# Mutating a minibinder against a metal-sulfur cluster assembly factor

The target is a metal-sulfur cluster assembly factor from the Terrabacteria group, and the sequence used may be just one domain of it.

Target sequence: MTEQEAWQALAGVVDPELGIDIVELGLVYRVEVDEHVVSVLMTLTTPGCPLHDVIVDGVERALTREGGQRVEVELTFDPPWDPERIGVAGLRDLGAPGSGG

Starting design, a 79-residue minibinder: SPRELIKLVKKLIQRPISYPAKTALIRIWIALKGGDPDTDSLRRMIKRVEKKMKSDNPEDRKILKKVKNALEEELRRRQ

This is the structural model for those sequences.
Amino acid sequence: MTEQEAWQALAGVVDPELGIDIVELGLVYRVEVDEHVVSVLMTLTTPGCPLHDVIVDGVERALTREGGQRVEVELTFDPPWDPERIGVAGLRDLGAPGSGG
Amino acid sequence: SPRELIKLVKKLIQRPISYPAKTALIRIWIALKGGDPDTDSLRRMIKRVEKKMKSDNPEDRKILKKVKNALEEELRRRQ
């Protein structure tokens, strides 16, 4: 899978309490894709979040393909999540999805 | 004022509160950033805070009370 496809798949992963996808929430800090591995660096809104396993499992499932790359998910809280990230992070690595962009 | 509410919520959302309390503040943050709230929006925000105030975490209760008081003051100023 390509980096663009990985970002699109991640936009399908929803925080179950907020009902907002993790890309829109600004939880995905970085996606790196090579021939063998899809690597995701991400955070959570709350370091002690009881739903972190649900979200991480959702990320792994969204990126797993039969016969595809291995998936690595790393959680970080440096930098800590900031609500100003909401609505920003998904556009910087995909190019502008709309017209003109 | 809505701008003061936004500043308060941004400051308080960074406090060491539980996930349920933080989700309430995140929803309020999103609603405030979406524009000047009407009275129905302010009432919904207050209800979100109230649902989470029965927390065992004293920091949750403290922070949520500050947000509730600010929301109620803004609601009173509009009525």

All structures and binding effects described here are calculated, not measured.

The binder's second helix lies across target loops. Its Y19 rests against target E17, T46, C49, P50 and L51 and hydrogen-bonds to D15. Further along, binder K22 holds target T45, T23 and R27 meet target L18, and I26 sits against target L18, T45 and W81. Binder W29 covers target P83 and E84, which lie in a helix, while I30 touches target I86.

From the first helix, binder I13 also leans on target P83. Binder K10 and K33 form salt bridges with target E84, and K52, on the third helix, pairs with target E17. Each candidate below is built from and compared with the working design, the best one so far.

## I26M and W29Y

The first candidate, I26M with W29Y, is predicted to weaken binding greatly. The binder trades a branched side chain against target L18, T45 and W81 for a flexible one, and shrinks the ring over target P83 and E84. No reliable pose emerges, so contacts cannot show which change matters. The starting design stays.

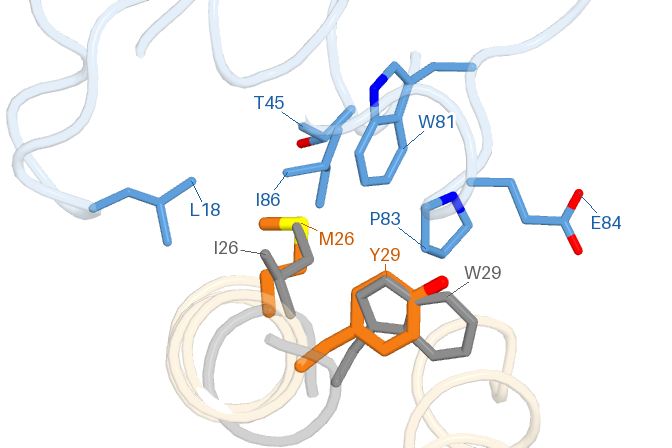
Binder I26M and W29Y near target L18, T45, W81 and P83, with old side chains gray, new ones orange and target residues blue. Only one of the repeated predictions is pictured each time, with dashes for its possible hydrogen bonds; the text goes by what most predictions agree on, which may be fewer bonds.

## Y19L and W29L

Y19L together with W29L is strongly disfavored by the calculation. Both mutations remove aromatic rings from the binder's second helix, one beside target C49 and P50, the other over target P83. Leucine may cover these surfaces too sparsely, although without a trustworthy pose that is a guess.

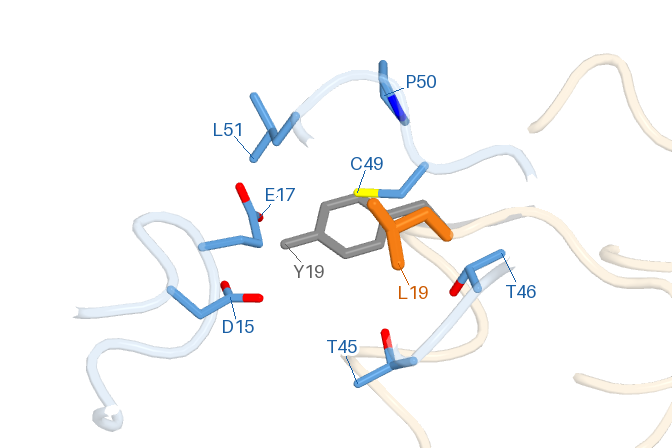
Binder Y19L, overlaid on the earlier pose, near target E17, T46, C49 and P50.

## K22H and W29Y

Pairing K22H with W29Y is predicted to strengthen binding. Binder H22 keeps the lysine's hydrogen bond to the target T45 backbone, adds one to the T45 side chain and extends its packing to T46. A compact polar ring plausibly suits these threonines.

Binder Y29 gives up tryptophan's bond to the target P83 backbone and its contact with E84, lying instead against P83 and I86. Binder K10 gains contact with target P83, while K33 loses its salt bridge. Neither mutation can take sole credit, but W29Y is evidently tolerable here. Both enter the working design.

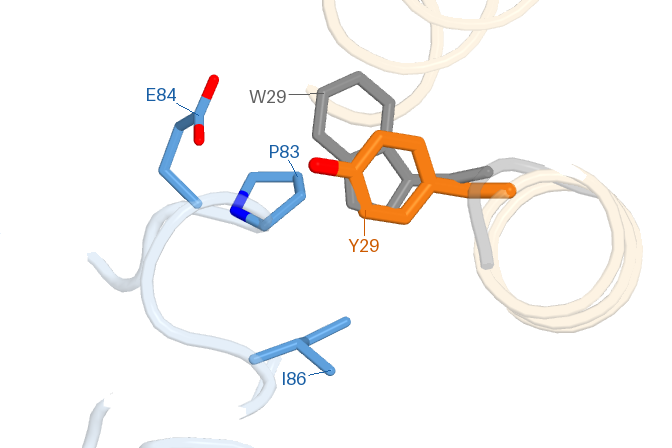
Binder W29Y beside target P83, E84 and I86.

## Q14H and H22Y

With Q14H and H22Y, the candidate is a far poorer predicted binder. Binder Q14, on the first helix, only grazes target W81, D82 and P83, whereas H22 is hydrogen-bonded to target T45. Tyrosine may be unable to reproduce that arrangement, but the complex is too uncertain to tell.

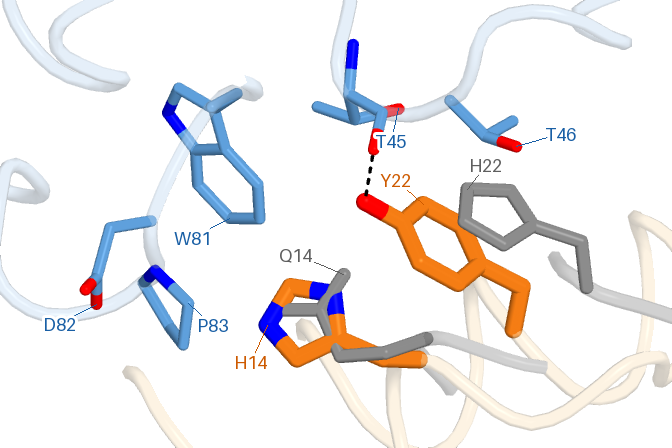
Binder H22Y and Q14H near target T45, T46, W81, D82 and P83.

## Y19A and I26L

Combining Y19A with I26L is predicted to diminish binding sharply. In the working design, binder Y19 spans target E17, T46, C49 and P50, but alanine merely brushes G48 and P50. Binder T23 also loses its packing against target E17. Since binder L26 retains isoleucine's partners, the missing ring is the more visible explanation.

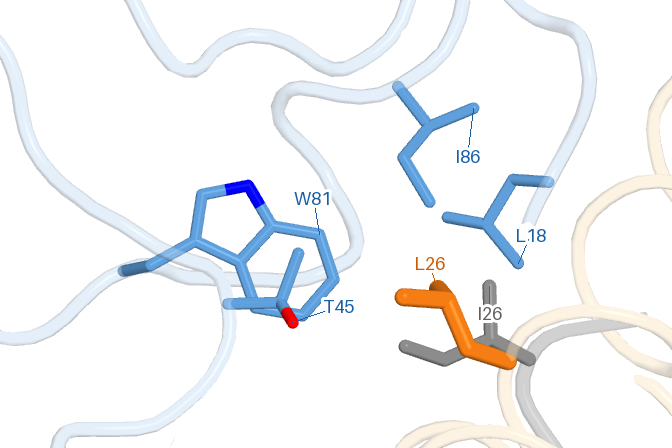
Binder I26L among target L18, T45, W81 and I86.

## I26E and Y29K

The calculation heavily disfavors I26E with Y29K. These mutations put charges where the binder meets largely nonpolar surfaces, around target L18 and W81 and around P83 and I86. Stripping water from charged groups is costly and could explain the result, though no dependable pose is available to check.

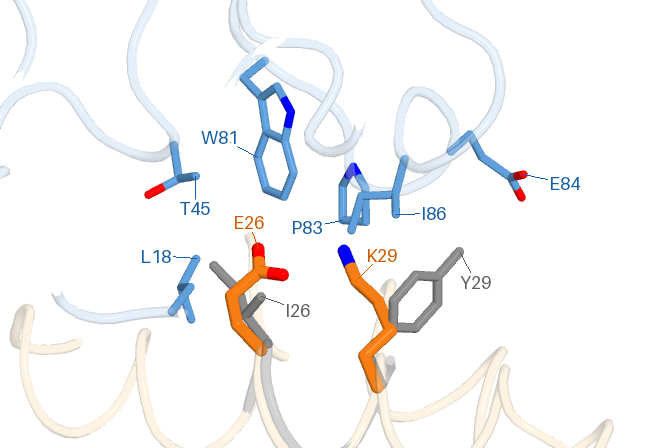
Binder I26E and Y29K, overlaid on the earlier pose, near target L18, W81, P83 and I86.

## Q14L and R27K

Q14L plus R27K is predicted to boost binding. Where glutamine made only a glancing contact, binder L14 packs against target D82 and P83, a sensible match for proline's nonpolar ring. Binder K27 preserves arginine's salt bridge with target E17 and exchanges a hydrogen bond to that residue's backbone for packing on L18. Either change could contribute, and both are carried forward.

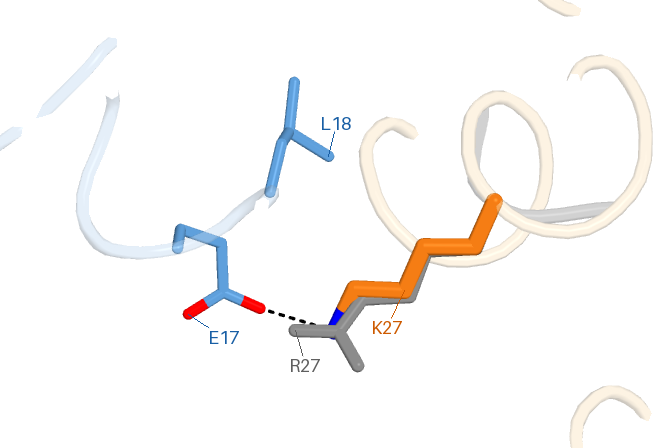
Binder R27K beside target E17 and L18.

## K10R and L12G

The candidate bearing K10R and L12G is a better predicted binder. Binder K10 pairs with target E84, but arginine's broad charged group reaches both D82 and E84 while the side chain still packs on P83 and E84. Binder position 12 has no lasting target contact before or after, and T23 loses a hydrogen bond to target E17.

The added salt bridge is a plausible cause, although an indirect effect of glycine cannot be excluded. The working design takes both mutations.

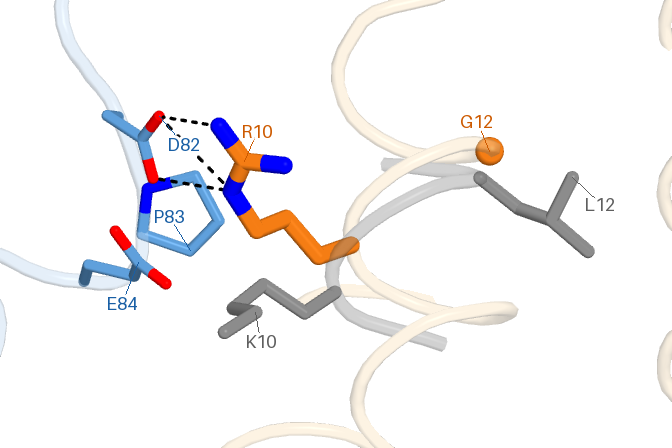
Binder K10R and L12G, with target D82, P83 and E84.

## R10I and I26L

R10I with I26L is predicted to weaken binding. Binder I10 still touches target P83 but cannot form salt bridges with D82 and E84. Binder L26 keeps the same neighbors as isoleucine, while T23 loses contact with target L18. The lost charge pairing is the likeliest cost, and the working design is unchanged.

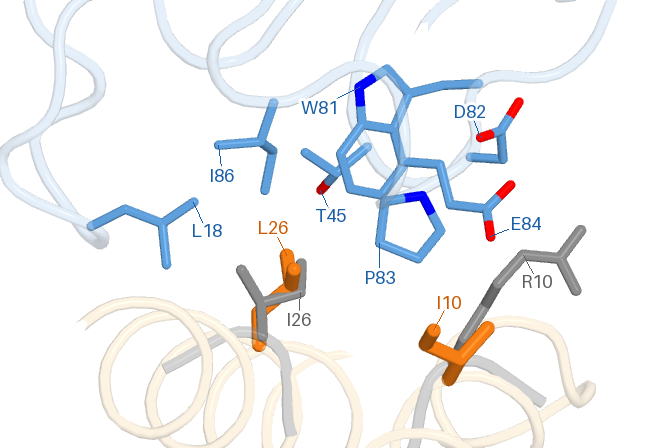
Binder I26L and R10I near target L18, T45, W81, D82, P83 and E84.

## R10M and Y19F

Introducing R10M and Y19F yields a much poorer predicted binder. Binder M10 retains only target P83, whereas F19 keeps tyrosine's packing partners and adds target L51. The pose shifts: binder K7 picks up target P83 and a salt bridge with E84, but I13 and L14 leave P83, and K27 loses its pairing with target E17. Amid so much rearrangement, the value of tyrosine's hydroxyl cannot be isolated.

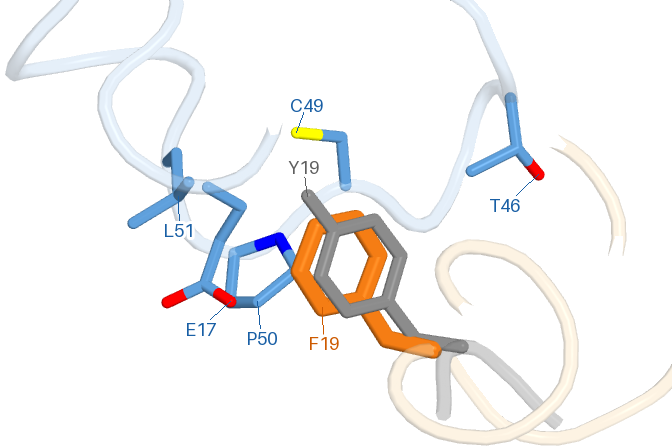
Binder Y19F against target E17, T46, C49, P50 and L51.

## T23G and I26M

T23G alongside I26M is disfavored by the calculation. Glycine removes the binder side chain that touched target E17 and L18, and it also tends to destabilize helices. Binder M26 holds target L18 and W81 but not T45. Binder K27 and I30 lose their packing on target L18 and I86, respectively, suggesting a looser fit along the second helix.

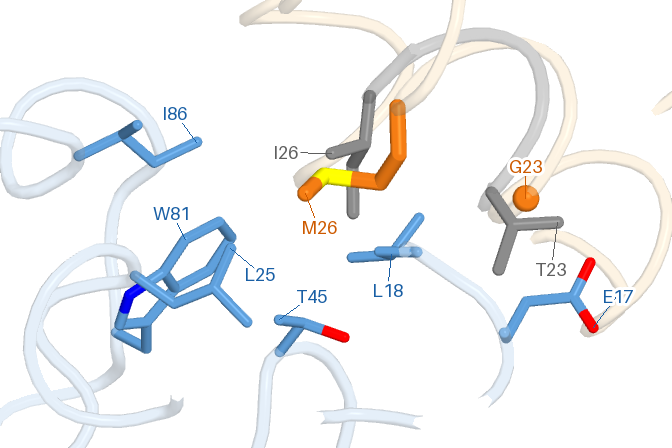
Binder I26M and T23G near target E17, L18, T45 and W81.

## L14R and Y19H

A large drop in binding is predicted for L14R with Y19H. Binder R14 scarcely reaches target D82, despite their opposite charges, and abandons P83. The smaller ring of binder H19 hydrogen-bonds to target E17 but packs only on C49 and P50. Binder T23 and K27 also gain hydrogen bonds to target E17, as K27 loses its salt bridge. These new bonds apparently do not repay what is lost.

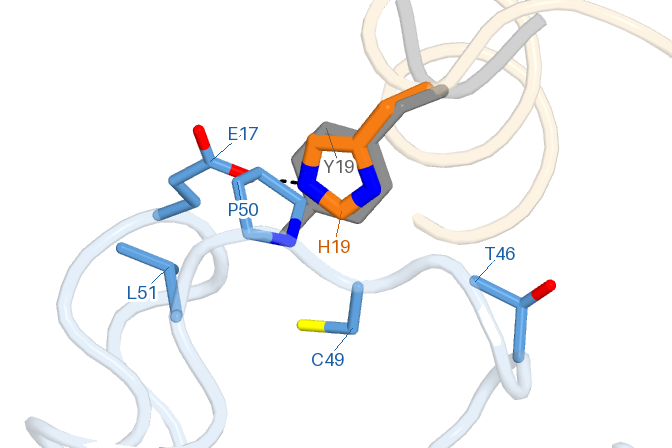
Binder Y19H near target E17, T46, C49 and P50.

## Y29L and I30F

The Y29L and I30F candidate is strongly disfavored by the calculation. Binder L29 still meets target P83 and I86, and F30 adds target E24 to isoleucine's partners, I20 and I86. Binder K27 gains a bond to the target E17 backbone, while R10 loses its salt bridge with target D82. These modest changes do not readily explain so large an effect.

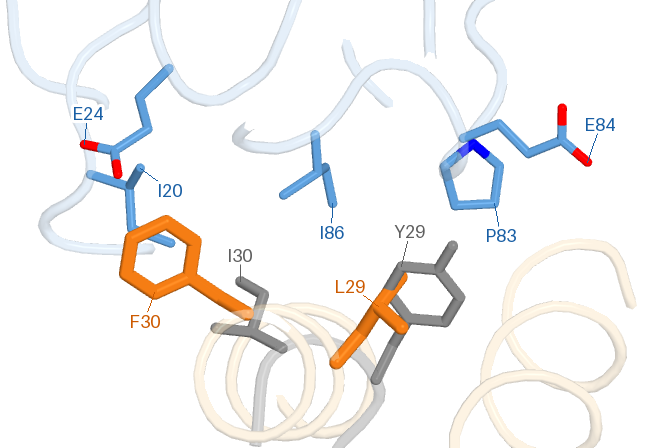
Binder I30F and Y29L near target I20, E24, P83 and I86.

## R10V and K27E

R10V and K27E together are predicted to diminish binding severely. Binder V10 touches target P83 but forfeits the salt bridges with D82 and E84. Binder E27 places a negative charge near target E17, its former partner, and hardly contacts it or L18. Binder L14 also slips off target P83, though Y29 gains a bond to that residue's backbone. Losing positive charge at both acidic patches probably drives the decline.

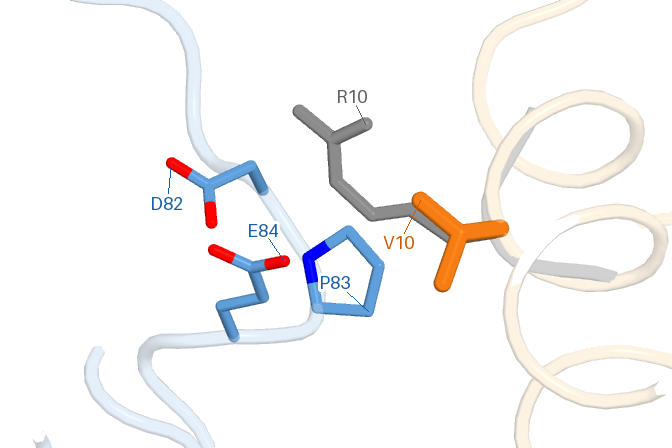
Binder R10V beside target D82, P83 and E84.

## I26L and Y29A

Predicted binding weakens greatly with I26L and Y29A. Binder L26 again keeps its neighbors, but A29 is too short to maintain contact with target P83 and I86. Binder K33 now packs on target I86 and bonds to its backbone, while R10 loses its pairing with target D82. The lysine seems a poor substitute for the missing ring.

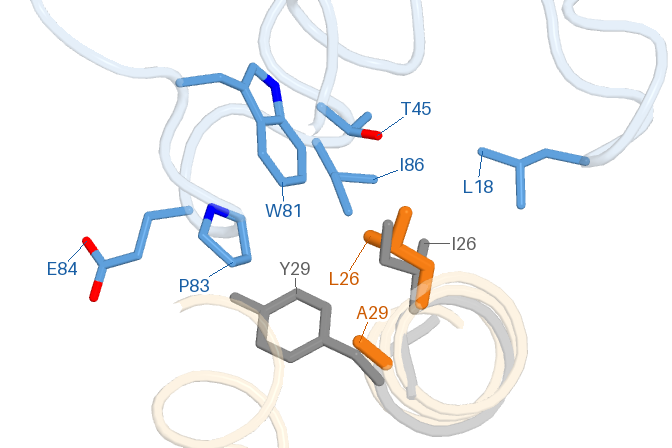
Binder I26L and Y29A near target L18, W81, P83 and I86.

## L14E and I30V

L14E with I30V makes a poorer predicted binder. Binder E14 brings a like charge toward target D82 and loses leucine's close packing there and on P83, and R10's salt bridge with target D82 disappears. Binder V30 still reaches target I20 and I86, and K27 gains a bond to the target E17 backbone. The glutamate looks the more disruptive change.

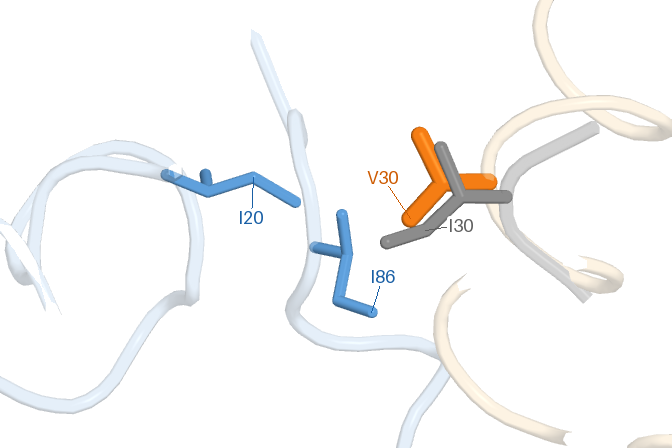
Binder I30V beside target I20 and I86.

## I13Y and I26V

The calculation strongly disfavors I13Y combined with I26V. The first enlarges the binder side chain resting on target P83, and the second shortens the one against target L18, T45 and W81. Crowding or a cavity could result, but no convincing pose is found to distinguish them.

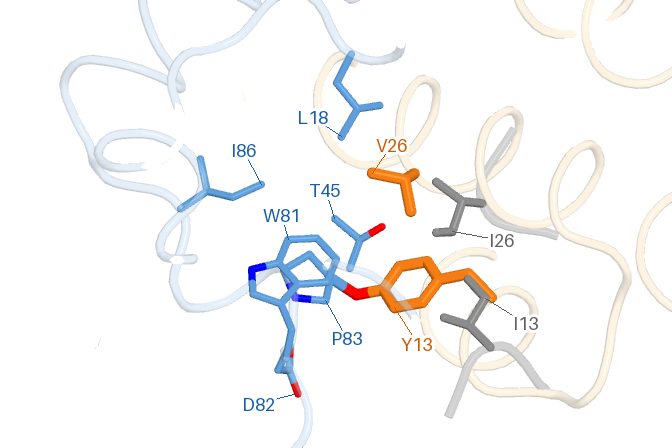
Binder I26V and I13Y near target L18, T45, W81 and P83.

## I13V and H22F

I13V plus H22F is predicted to weaken binding considerably. Binder V13 stays on target P83. Binder F22 packs on target T45, T46 and now W81, but it cannot make histidine's hydrogen bonds, and I26 loses contact with target T45. As H22Y also hinted, this site may need well-placed polar atoms more than a bigger ring.

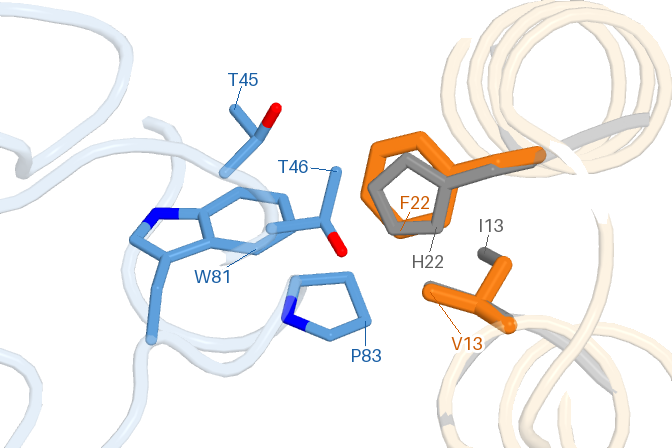
Binder H22F and I13V, with the old binder overlaid on the new pose, near target T45, T46, W81 and P83.

## T23N and Y29V

T23N with Y29V is predicted to diminish binding. Binder N23 trades threonine's packing on target E17 and L18 for a hydrogen bond to E17, while Y19 and K27 lose their packing and salt bridge there. Binder V29 only skims target P83 and I86, with K33 again moving onto I86. Thinner packing at both mutated positions may be responsible.

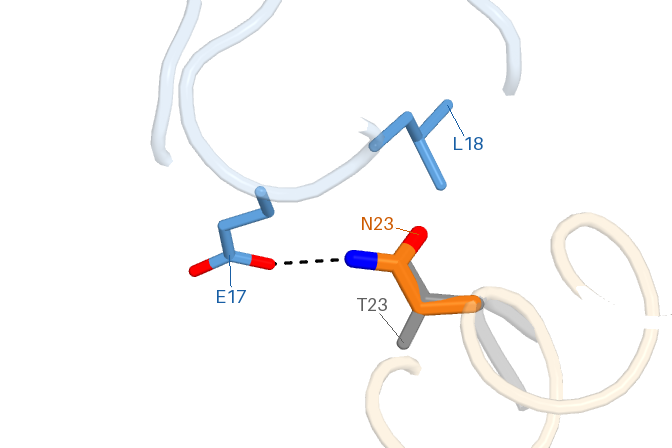
Binder T23N beside target E17 and L18.

## What this target wants from a binder

The best design carries K10R, L12G, Q14L, K22H, R27K and W29Y. It is a far better predicted binder than the starting design, and its interface is modelled with confidence.

Final design: SPRELIKLVRKGILRPISYPAHTALIKIYIALKGGDPDTDSLRRMIKRVEKKMKSDNPEDRKILKKVKNALEEELRRRQ

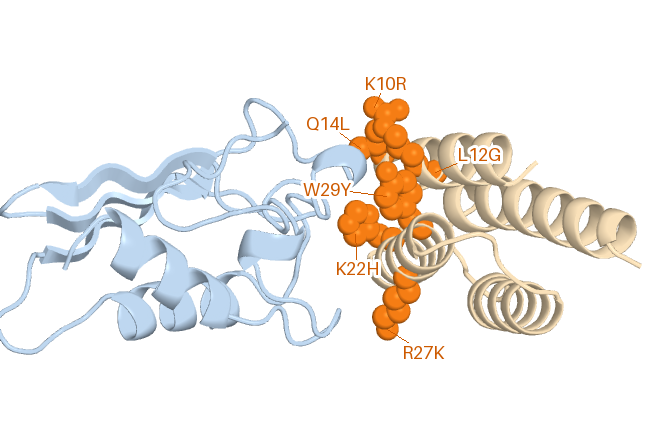
The final complex, with the target pale blue, the binder pale orange and side chains that differ from the start as orange spheres.

Because mutations come in pairs, individual preferences remain inferences. The predictions favor positive charge opposite the target's acidic patches: arginine at binder position 10 for target D82 and E84, and lysine at 27 for target E17. They favor nonpolar cover over target P83 from binder I13, L14 and Y29, with Y29 and I30 also meeting target I86.

Along the second helix, the calculations favor tyrosine at binder position 19 across the target's C49 and P50 loop, and hydrogen-bonding histidine at 22 against target T45. They favor threonine at 23 beside target L18, and isoleucine at 26 against target L18, T45 and W81, where every candidate with a replacement fares worse.

The predictions argue against shrinking the binder's tyrosines, placing larger rings at 22, putting charges on the nonpolar contacts, or setting acids opposite the target's acids. They also discourage giving up close packing just to gain a hydrogen bond.